The target is a DUF3263 domain-containing protein from Microbacterium.

Target sequence: MPTVPELFAFENQHPRHTSHKEMLIVDELGLAPARYYQLLNHAAGSLEGVQLDPILCRRVTHSRLVRDDRPAS

Starting minibinder: PSAIERAVAVLSERPEYSEVARRLLEFVRRKRAGELRDISEEEAFEINRDQNAFYDALEPLAPPELKEAFLEELYYLMRNP

Computed backbone of the complex, before any changes:
């Protein structure tokens, strides 16, 4: 189980969700992507996470809720 | 029923979790309707807290396959409105 610092280090190194990131989540962390994001979201809402990297916590929680990947047309 | 609906049903059976279940359903409705595009960072943090509270309540109550399906369905919802 990755610690909060380990989750945040990984997210800072791979801030965009890509197929490459999904592969690294499985290969380096041993997690399904859905489980990784559950753990990341939990850490980003925790006191430990907010104290460690409050900017990342805001980015993780906000950008994932507001993102719209649909084409403009 | 979907995995999200089944997970909500598990928590809705218990009065102590009815509000957290209601909040999860409202999030799903708002996300699917595209209503979250303009929310503040403060509201986003609160929604994340509500989702974490939902999963924390679900984790000891649901079988592993429902928890896995719920996480997968939520993961895809969060990637696309």
């Amino acid at each position: 189980m990755p610690t909060v610092p380990e989750l945040f280090a990984f997210e800072n190194q791979h801030p965009r969700h890509t197929s490459h990131k999904e592969m690294l989540i499985v290969d380096e962390l041993g997690l399904a992507p859905a489980r990784y994001y559950q753990l990341l979201n939990h850490a980003a809402g925790s006191l430990e996470g907010v104290q460690l990297d409050p900017i990342l916590c805001r980015r993780v929680t906000h950008s994932r809720l507001v993102r719209d990947d649909r084409p403009a047309s | 029923p979907s995995a999200i609906e089944r997970a909500v049903a598990v928590l809705s059976e218990r009065p102590e979790y009815s509000e957290v279940a209601r909040r999860l359903l409202e999030f799903v409705r708002r996300k699917r309707a595209g209503e979250l595009r303009d929310i503040s960072e403060e509201e986003a943090f609160e929604i994340n807290r509500d989702q974490n509270a939902f999963y924390d309540a679900l984790e000891p109550l649901a079988p592993p396959e429902l928890k896995e399906a719920f996480l997968e369905e939520l993961y895809y919802l969060m990637r696309n409105p």

All structures and binding outcomes described here are computed predictions, not measurements.

The first variant puts valine in place of Ile47 and alanine in place of Met78. Both original residues rest against target Leu65, and the methionine also meets target Arg64. When the pair is modeled, the complex is strongly destabilized, so the starting sequence remains the working design. Val47 still reaches the leucine, but Ala78 only grazes its partners, and binder Tyr75 loses contacts too. Lost hydrophobic bulk is the likely cause.

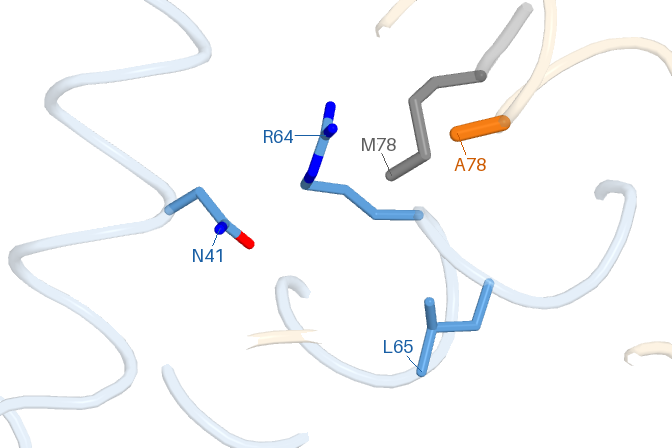
Alanine in place of Met78, with the old side chain gray, the new one orange, and target Asn41, Arg64 and Leu65 blue. Each close-up shows one of several predicted models, with close polar atoms joined by dashes; the description keeps to bonds found in a majority of the models.

Next come tryptophan in place of Ala44, which touches target His62, and histidine in place of Asn48, which contacts target Asn41 and Thr61. Predicted affinity increases, and both mutations join the working design. The binder shifts, giving up helix 2 contacts with target Leu65. Trp44 spreads across target His62, Ser63 and Arg64, while His48 keeps the asparagine's partners and adds a hydrogen bond to the target's Ser63 backbone. The larger side chains probably cover this loop better.

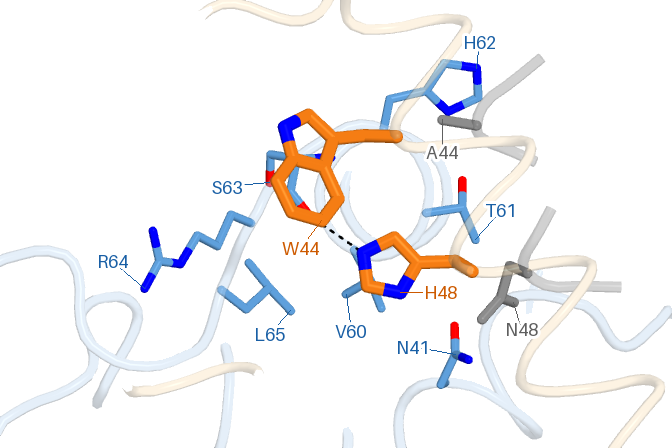
Tryptophan in place of Ala44 and histidine in place of Asn48, with target Asn41 and Val60 through Leu65.

Serine in place of Gln51 is paired with alanine in place of Tyr75. The glutamine only brushes target Asn41, whereas the tyrosine hydrogen-bonds to target His17 and Glu22 and lies against Pro33, Ala34, Tyr37 and Val66. The pair leaves the binder far less sticky in the prediction. No reliable pose emerges; losing the well-surrounded ring is a plausible cause, though it is not tested alone.

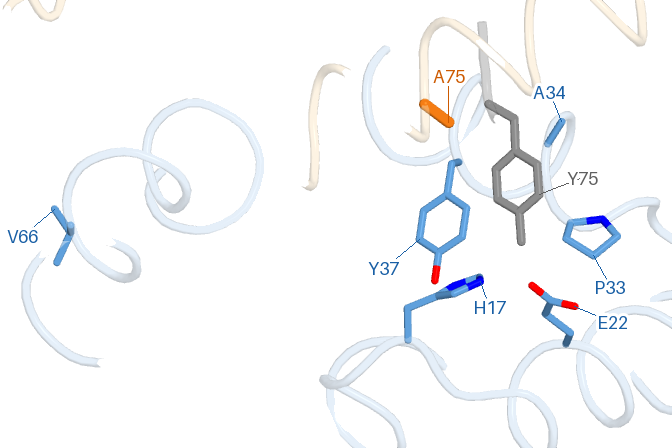
Alanine in place of Tyr75, with target His17, Glu22, Pro33, Ala34, Tyr37 and Val66.

Tyrosine in place of Arg79 changes a residue that forms a salt bridge with target Glu22 and contacts target Arg64, Val66 and the like-charged Arg67. The variant is predicted to bind much less tightly than the working design. Tyr79 settles against target His17, Tyr37, Leu65 and Val66. This packing apparently fails to repay the lost salt bridge and the possible cost of burying a hydroxyl.

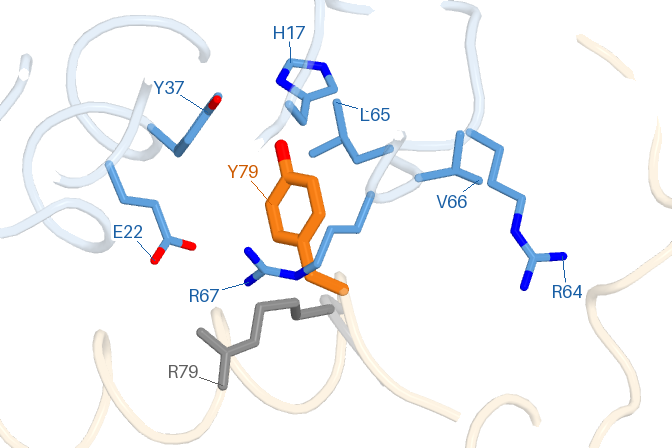
Tyrosine in place of Arg79, with target His17, Glu22, Tyr37 and Arg64 through Arg67.

Tyrosine in place of Arg79 returns, now with glutamate in place of Pro81, which skims target Arg64 and Arg70. The modeled complex is destabilized relative to the working design. Tyr79 meets only target Leu65, and Glu81 finds no lasting partner, so little seems to replace the arginine's interactions.

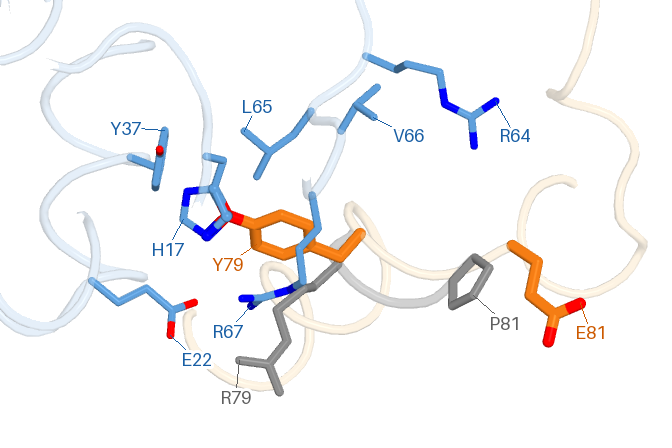
Tyrosine in place of Arg79 and glutamate in place of Pro81, with target His17, Glu22, Tyr37 and Arg64 through Arg67.

Another variant has threonine in place of Phe45, which lies on target Thr61 and His62, and phenylalanine in place of Tyr55, which leans on target Gln38. Computed affinity decreases. Thr45 keeps the backbone hydrogen bond to target Thr61 and adds bonds to both partners, while Phe55 still meets the glutamine. The contacts do not explain the loss.

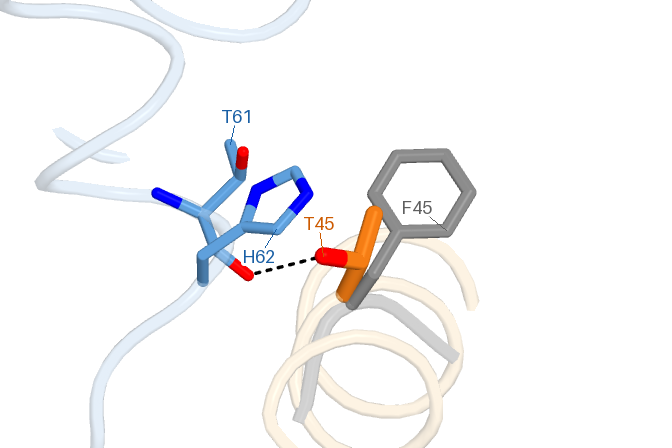
Threonine in place of Phe45, with target Thr61 and His62.

Asparagine in place of Glu41 comes with threonine in place of Tyr55. The glutamate forms a salt bridge with target Arg58 and touches His62; the tyrosine contacts target Gln38. These mutations are expected to make the binder far less sticky. Neither new residue holds a steady contact, the binder moves, and its Trp44 leaves target His62. Losing a charge pair and a ring together probably loosens helix 3.

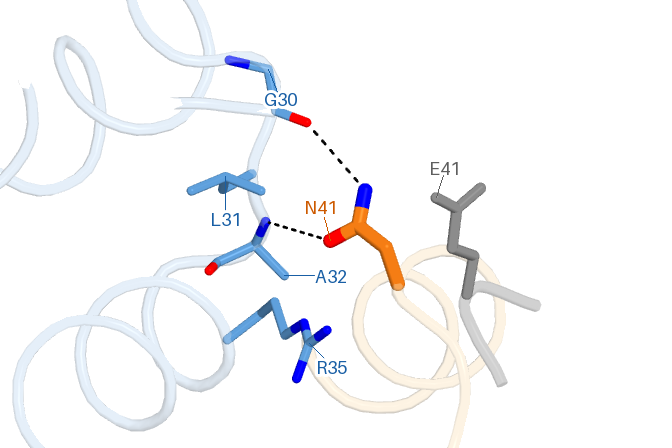
Asparagine in place of Glu41, with the old binder overlaid on the new pose near target Gly30, Leu31, Ala32 and Arg35.

On helix 4, glutamine goes in place of Leu71, which sits against target Arg35 and Gln38, and methionine in place of Glu72, which hardly reaches target Ala34. Predicted binding is much weaker than for the working design, with no dependable placement on the target. A polar amide may substitute poorly for leucine's nonpolar surface, but either mutation could be responsible.

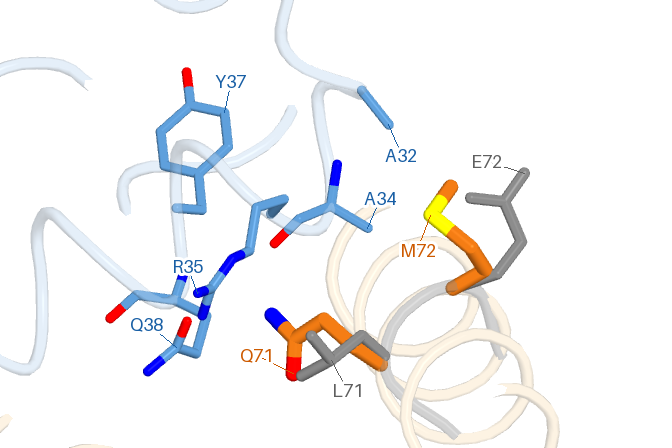
Glutamine in place of Leu71 and methionine in place of Glu72, overlaid on the earlier pose near target Ala34, Arg35 and Gln38.

Phenylalanine in place of Arg79 again removes the salt bridge to target Glu22 and the positive charge beside target Arg67. When it is modeled, the complex is stabilized, and Phe79 joins Trp44 and His48 in the working design. The ring nestles among target His17, Tyr37, Leu65, Val66 and Arg67, and binder Asn52 gains a hydrogen bond to the target's His42 backbone. Tyrosine removes the same charge yet fares badly, so relief of repulsion cannot be the whole explanation. This partly nonpolar site seems to prefer a ring without a hydroxyl.

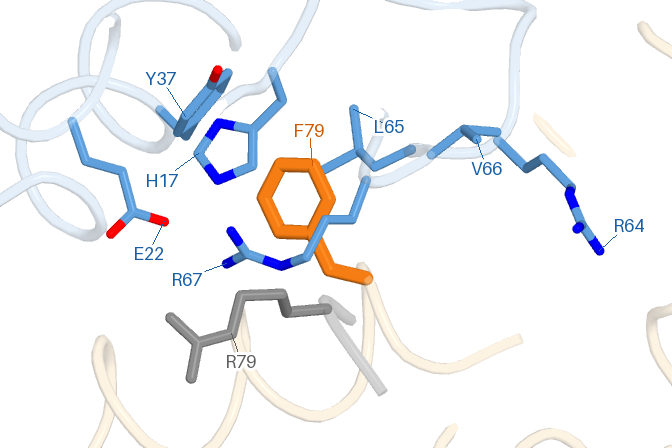
Phenylalanine in place of Arg79, with target His17, Glu22, Tyr37 and Arg64 through Arg67.

Asparagine in place of Asp56 neutralizes a residue that now only grazes target His42. Predicted affinity falls sharply, and no reliable pose is found. So slight a contact does not account for this, although the negative charge may matter at longer range.

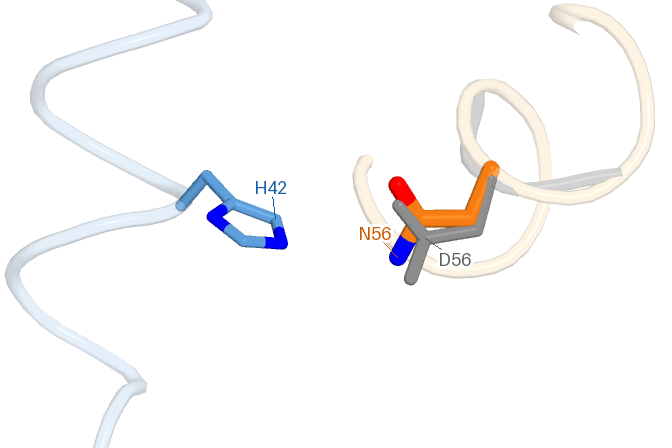
Asparagine in place of Asp56, overlaid on the earlier pose near target His42.

Glutamine in place of Phe45 is combined with serine in place of Tyr75. The first ring covers target Thr61 and His62; the second now lies among target Ala34, Tyr37, Gln38 and Leu65. The modeled binder becomes far less sticky, and its position is uncertain. Replacing both rings with smaller polar groups presumably removes too much packing.

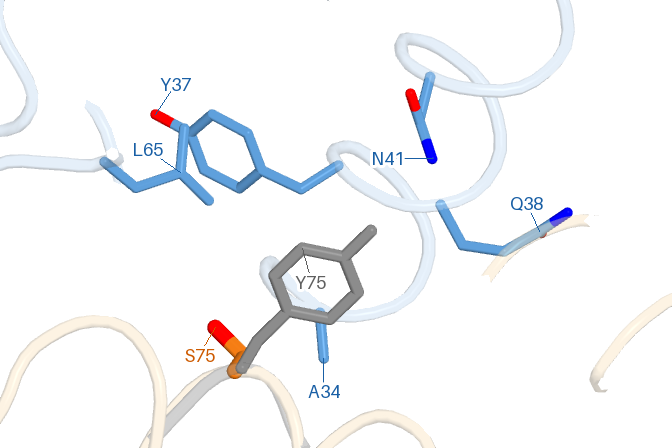
Serine in place of Tyr75, overlaid on the earlier pose near target Ala34, Tyr37, Gln38 and Leu65.

The next variant carries alanine in place of Trp44, which spans target His62 through Arg64, and lysine in place of His48, which hydrogen-bonds to target Asn41 and Ser63. It is predicted to bind much less tightly than the working design. In a shifted pose, Ala44 scarcely reaches the loop, and Lys48 bonds to target Val60 and Ser63 but leaves Asn41. Binder Phe45 and Asn52 also lose hydrogen bonds, suggesting that the pair unseats helix 3.

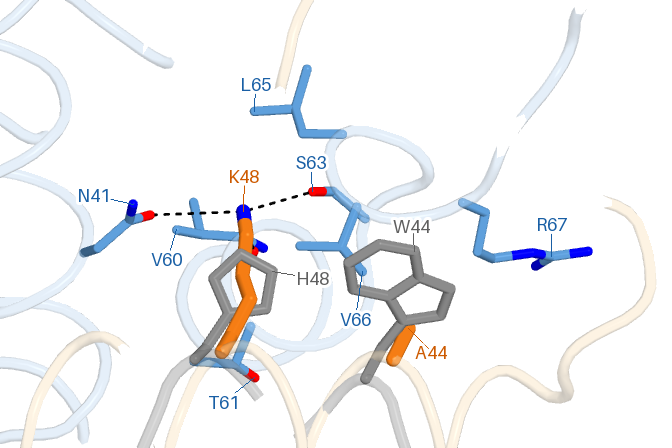
Alanine in place of Trp44 and lysine in place of His48, with target Asn41, Val60, Thr61, Ser63 and Val66.

Glutamate in place of Asn52 alters a residue that hydrogen-bonds to the side chain of target Asn41 and the backbone of target Asn41 and His42. The modeled complex is greatly destabilized and has no well-defined arrangement. Glutamate is longer and charged, and its side chain cannot donate hydrogen bonds, so it probably fits this network poorly.

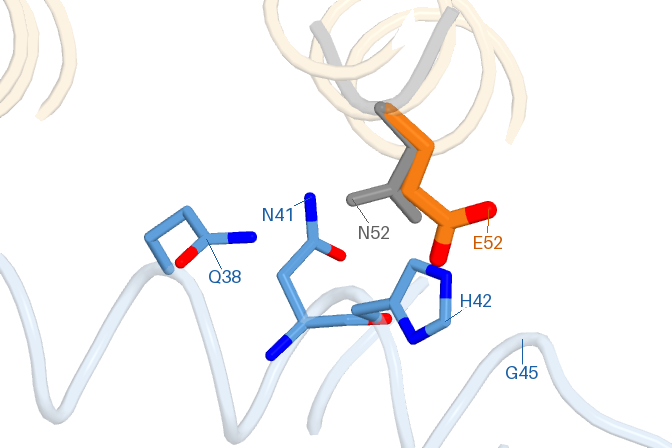
Glutamate in place of Asn52, overlaid on the earlier pose near target Gln38, Asn41, His42 and Gly45.

Methionine in place of Asn52 offers a nonpolar side chain to the same partners, target Asn41 and His42. Computed affinity drops steeply, again without a trustworthy pose. As methionine is neutral, the common problem is more likely extra length or the missing amide than charge alone.

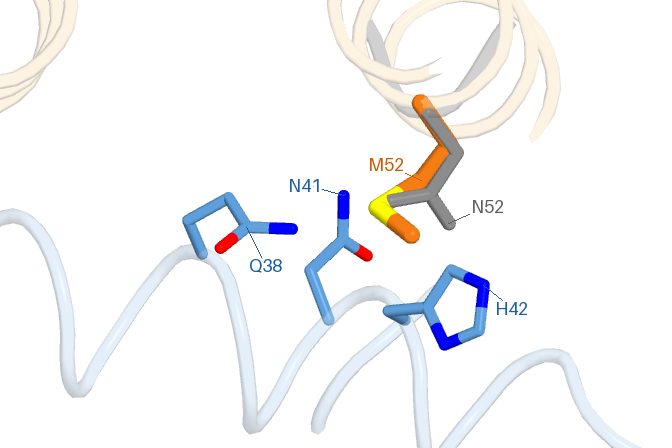
Methionine in place of Asn52, overlaid on the earlier pose near target Gln38, Asn41 and His42.

Tyrosine in place of Ala21 changes a helix 2 position with no lasting target contact. The binder is predicted to be about as sticky as before, and the mutation is not kept. The tyrosine also finds no partner, probably because it lies outside the interface.

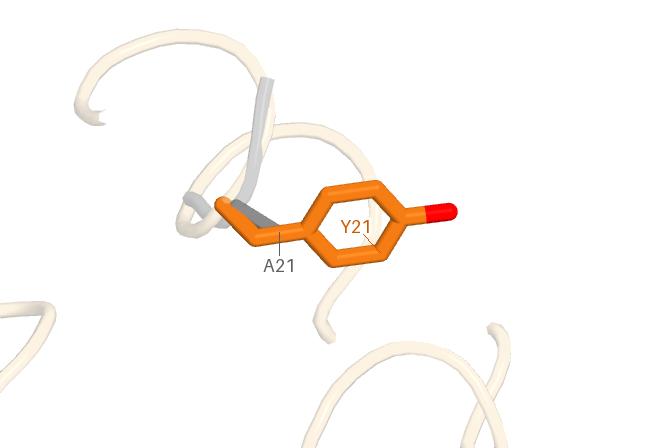
Tyrosine in place of Ala21, with no target residue near enough to draw.

Threonine in place of Asn52 comes with serine in place of Asp56. The asparagine bonds to target Asn41 and His42, and the aspartate brushes the latter. The variant is expected to bind far less tightly than the working design and cannot be placed reliably. Short hydroxyl side chains may be unable to reproduce the amide's bonds or the acid's charge.

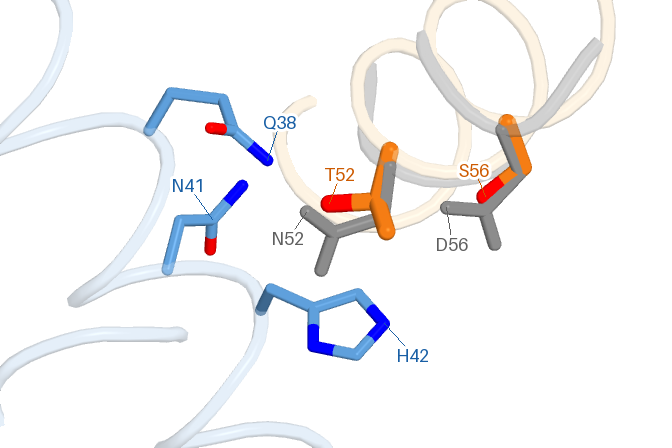
Threonine in place of Asn52 and serine in place of Asp56, overlaid on the earlier pose near target Gln38, Asn41 and His42.

Alanine in place of Trp44, this time alone, removes the ring lying across target His62, Ser63 and Arg64. The modeled complex is strongly destabilized. Ala44 retains only the histidine contact, and the binder shifts, picking up target Val66, Arg67 and Asp68 while its own His48 and Asn52 lose hydrogen bonds. Tryptophan thus appears to matter in its own right, both covering the loop and holding those polar residues in register.

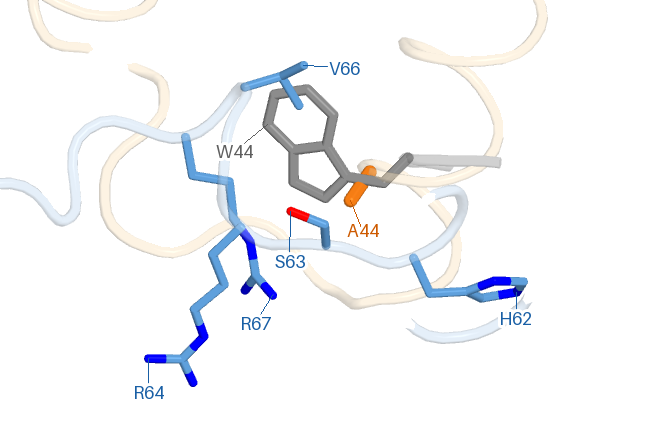
Alanine in place of Trp44, with target His62, Ser63, Arg64, Val66 and Arg67.

The best design overall has tryptophan in place of Ala44, histidine in place of Asn48 and phenylalanine in place of Arg79. It is predicted to bind far better than the starting minibinder, with a confidently modeled interface.

Final sequence: PSAIERAVAVLSERPEYSEVARRLLEFVRRKRAGELRDISEEEWFEIHRDQNAFYDALEPLAPPELKEAFLEELYYLMFNP

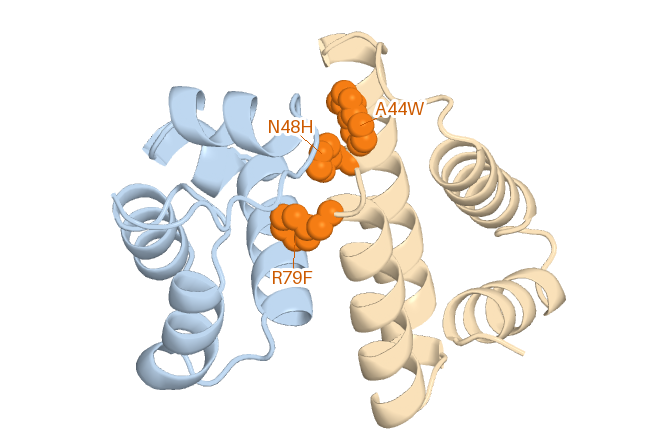
The final complex, with the target pale blue, the binder pale orange, and binder Trp44, His48 and Phe79 as orange spheres.

The predictions favor a binder that combines aromatic packing with closely fitted hydrogen bonds. On helix 3, that means a broad ring at position 44 over target His62 through Arg64, and asparagine at 52 bonding to target Asn41 and His42, with His48 alongside and a negative charge at 56. On helix 4, it means phenylalanine at 79 among target His17, Tyr37 and Leu65 through Arg67. Paired mutations give less direct support for keeping binder Glu41 opposite target Arg58, rings at binder positions 45, 55 and 75, and nonpolar bulk at 71 and 78. The predictions disfavor shrinking these packing residues, placing tyrosine at 79, neutralizing Asp56, or exchanging Asn52 for a longer acidic or nonpolar side chain.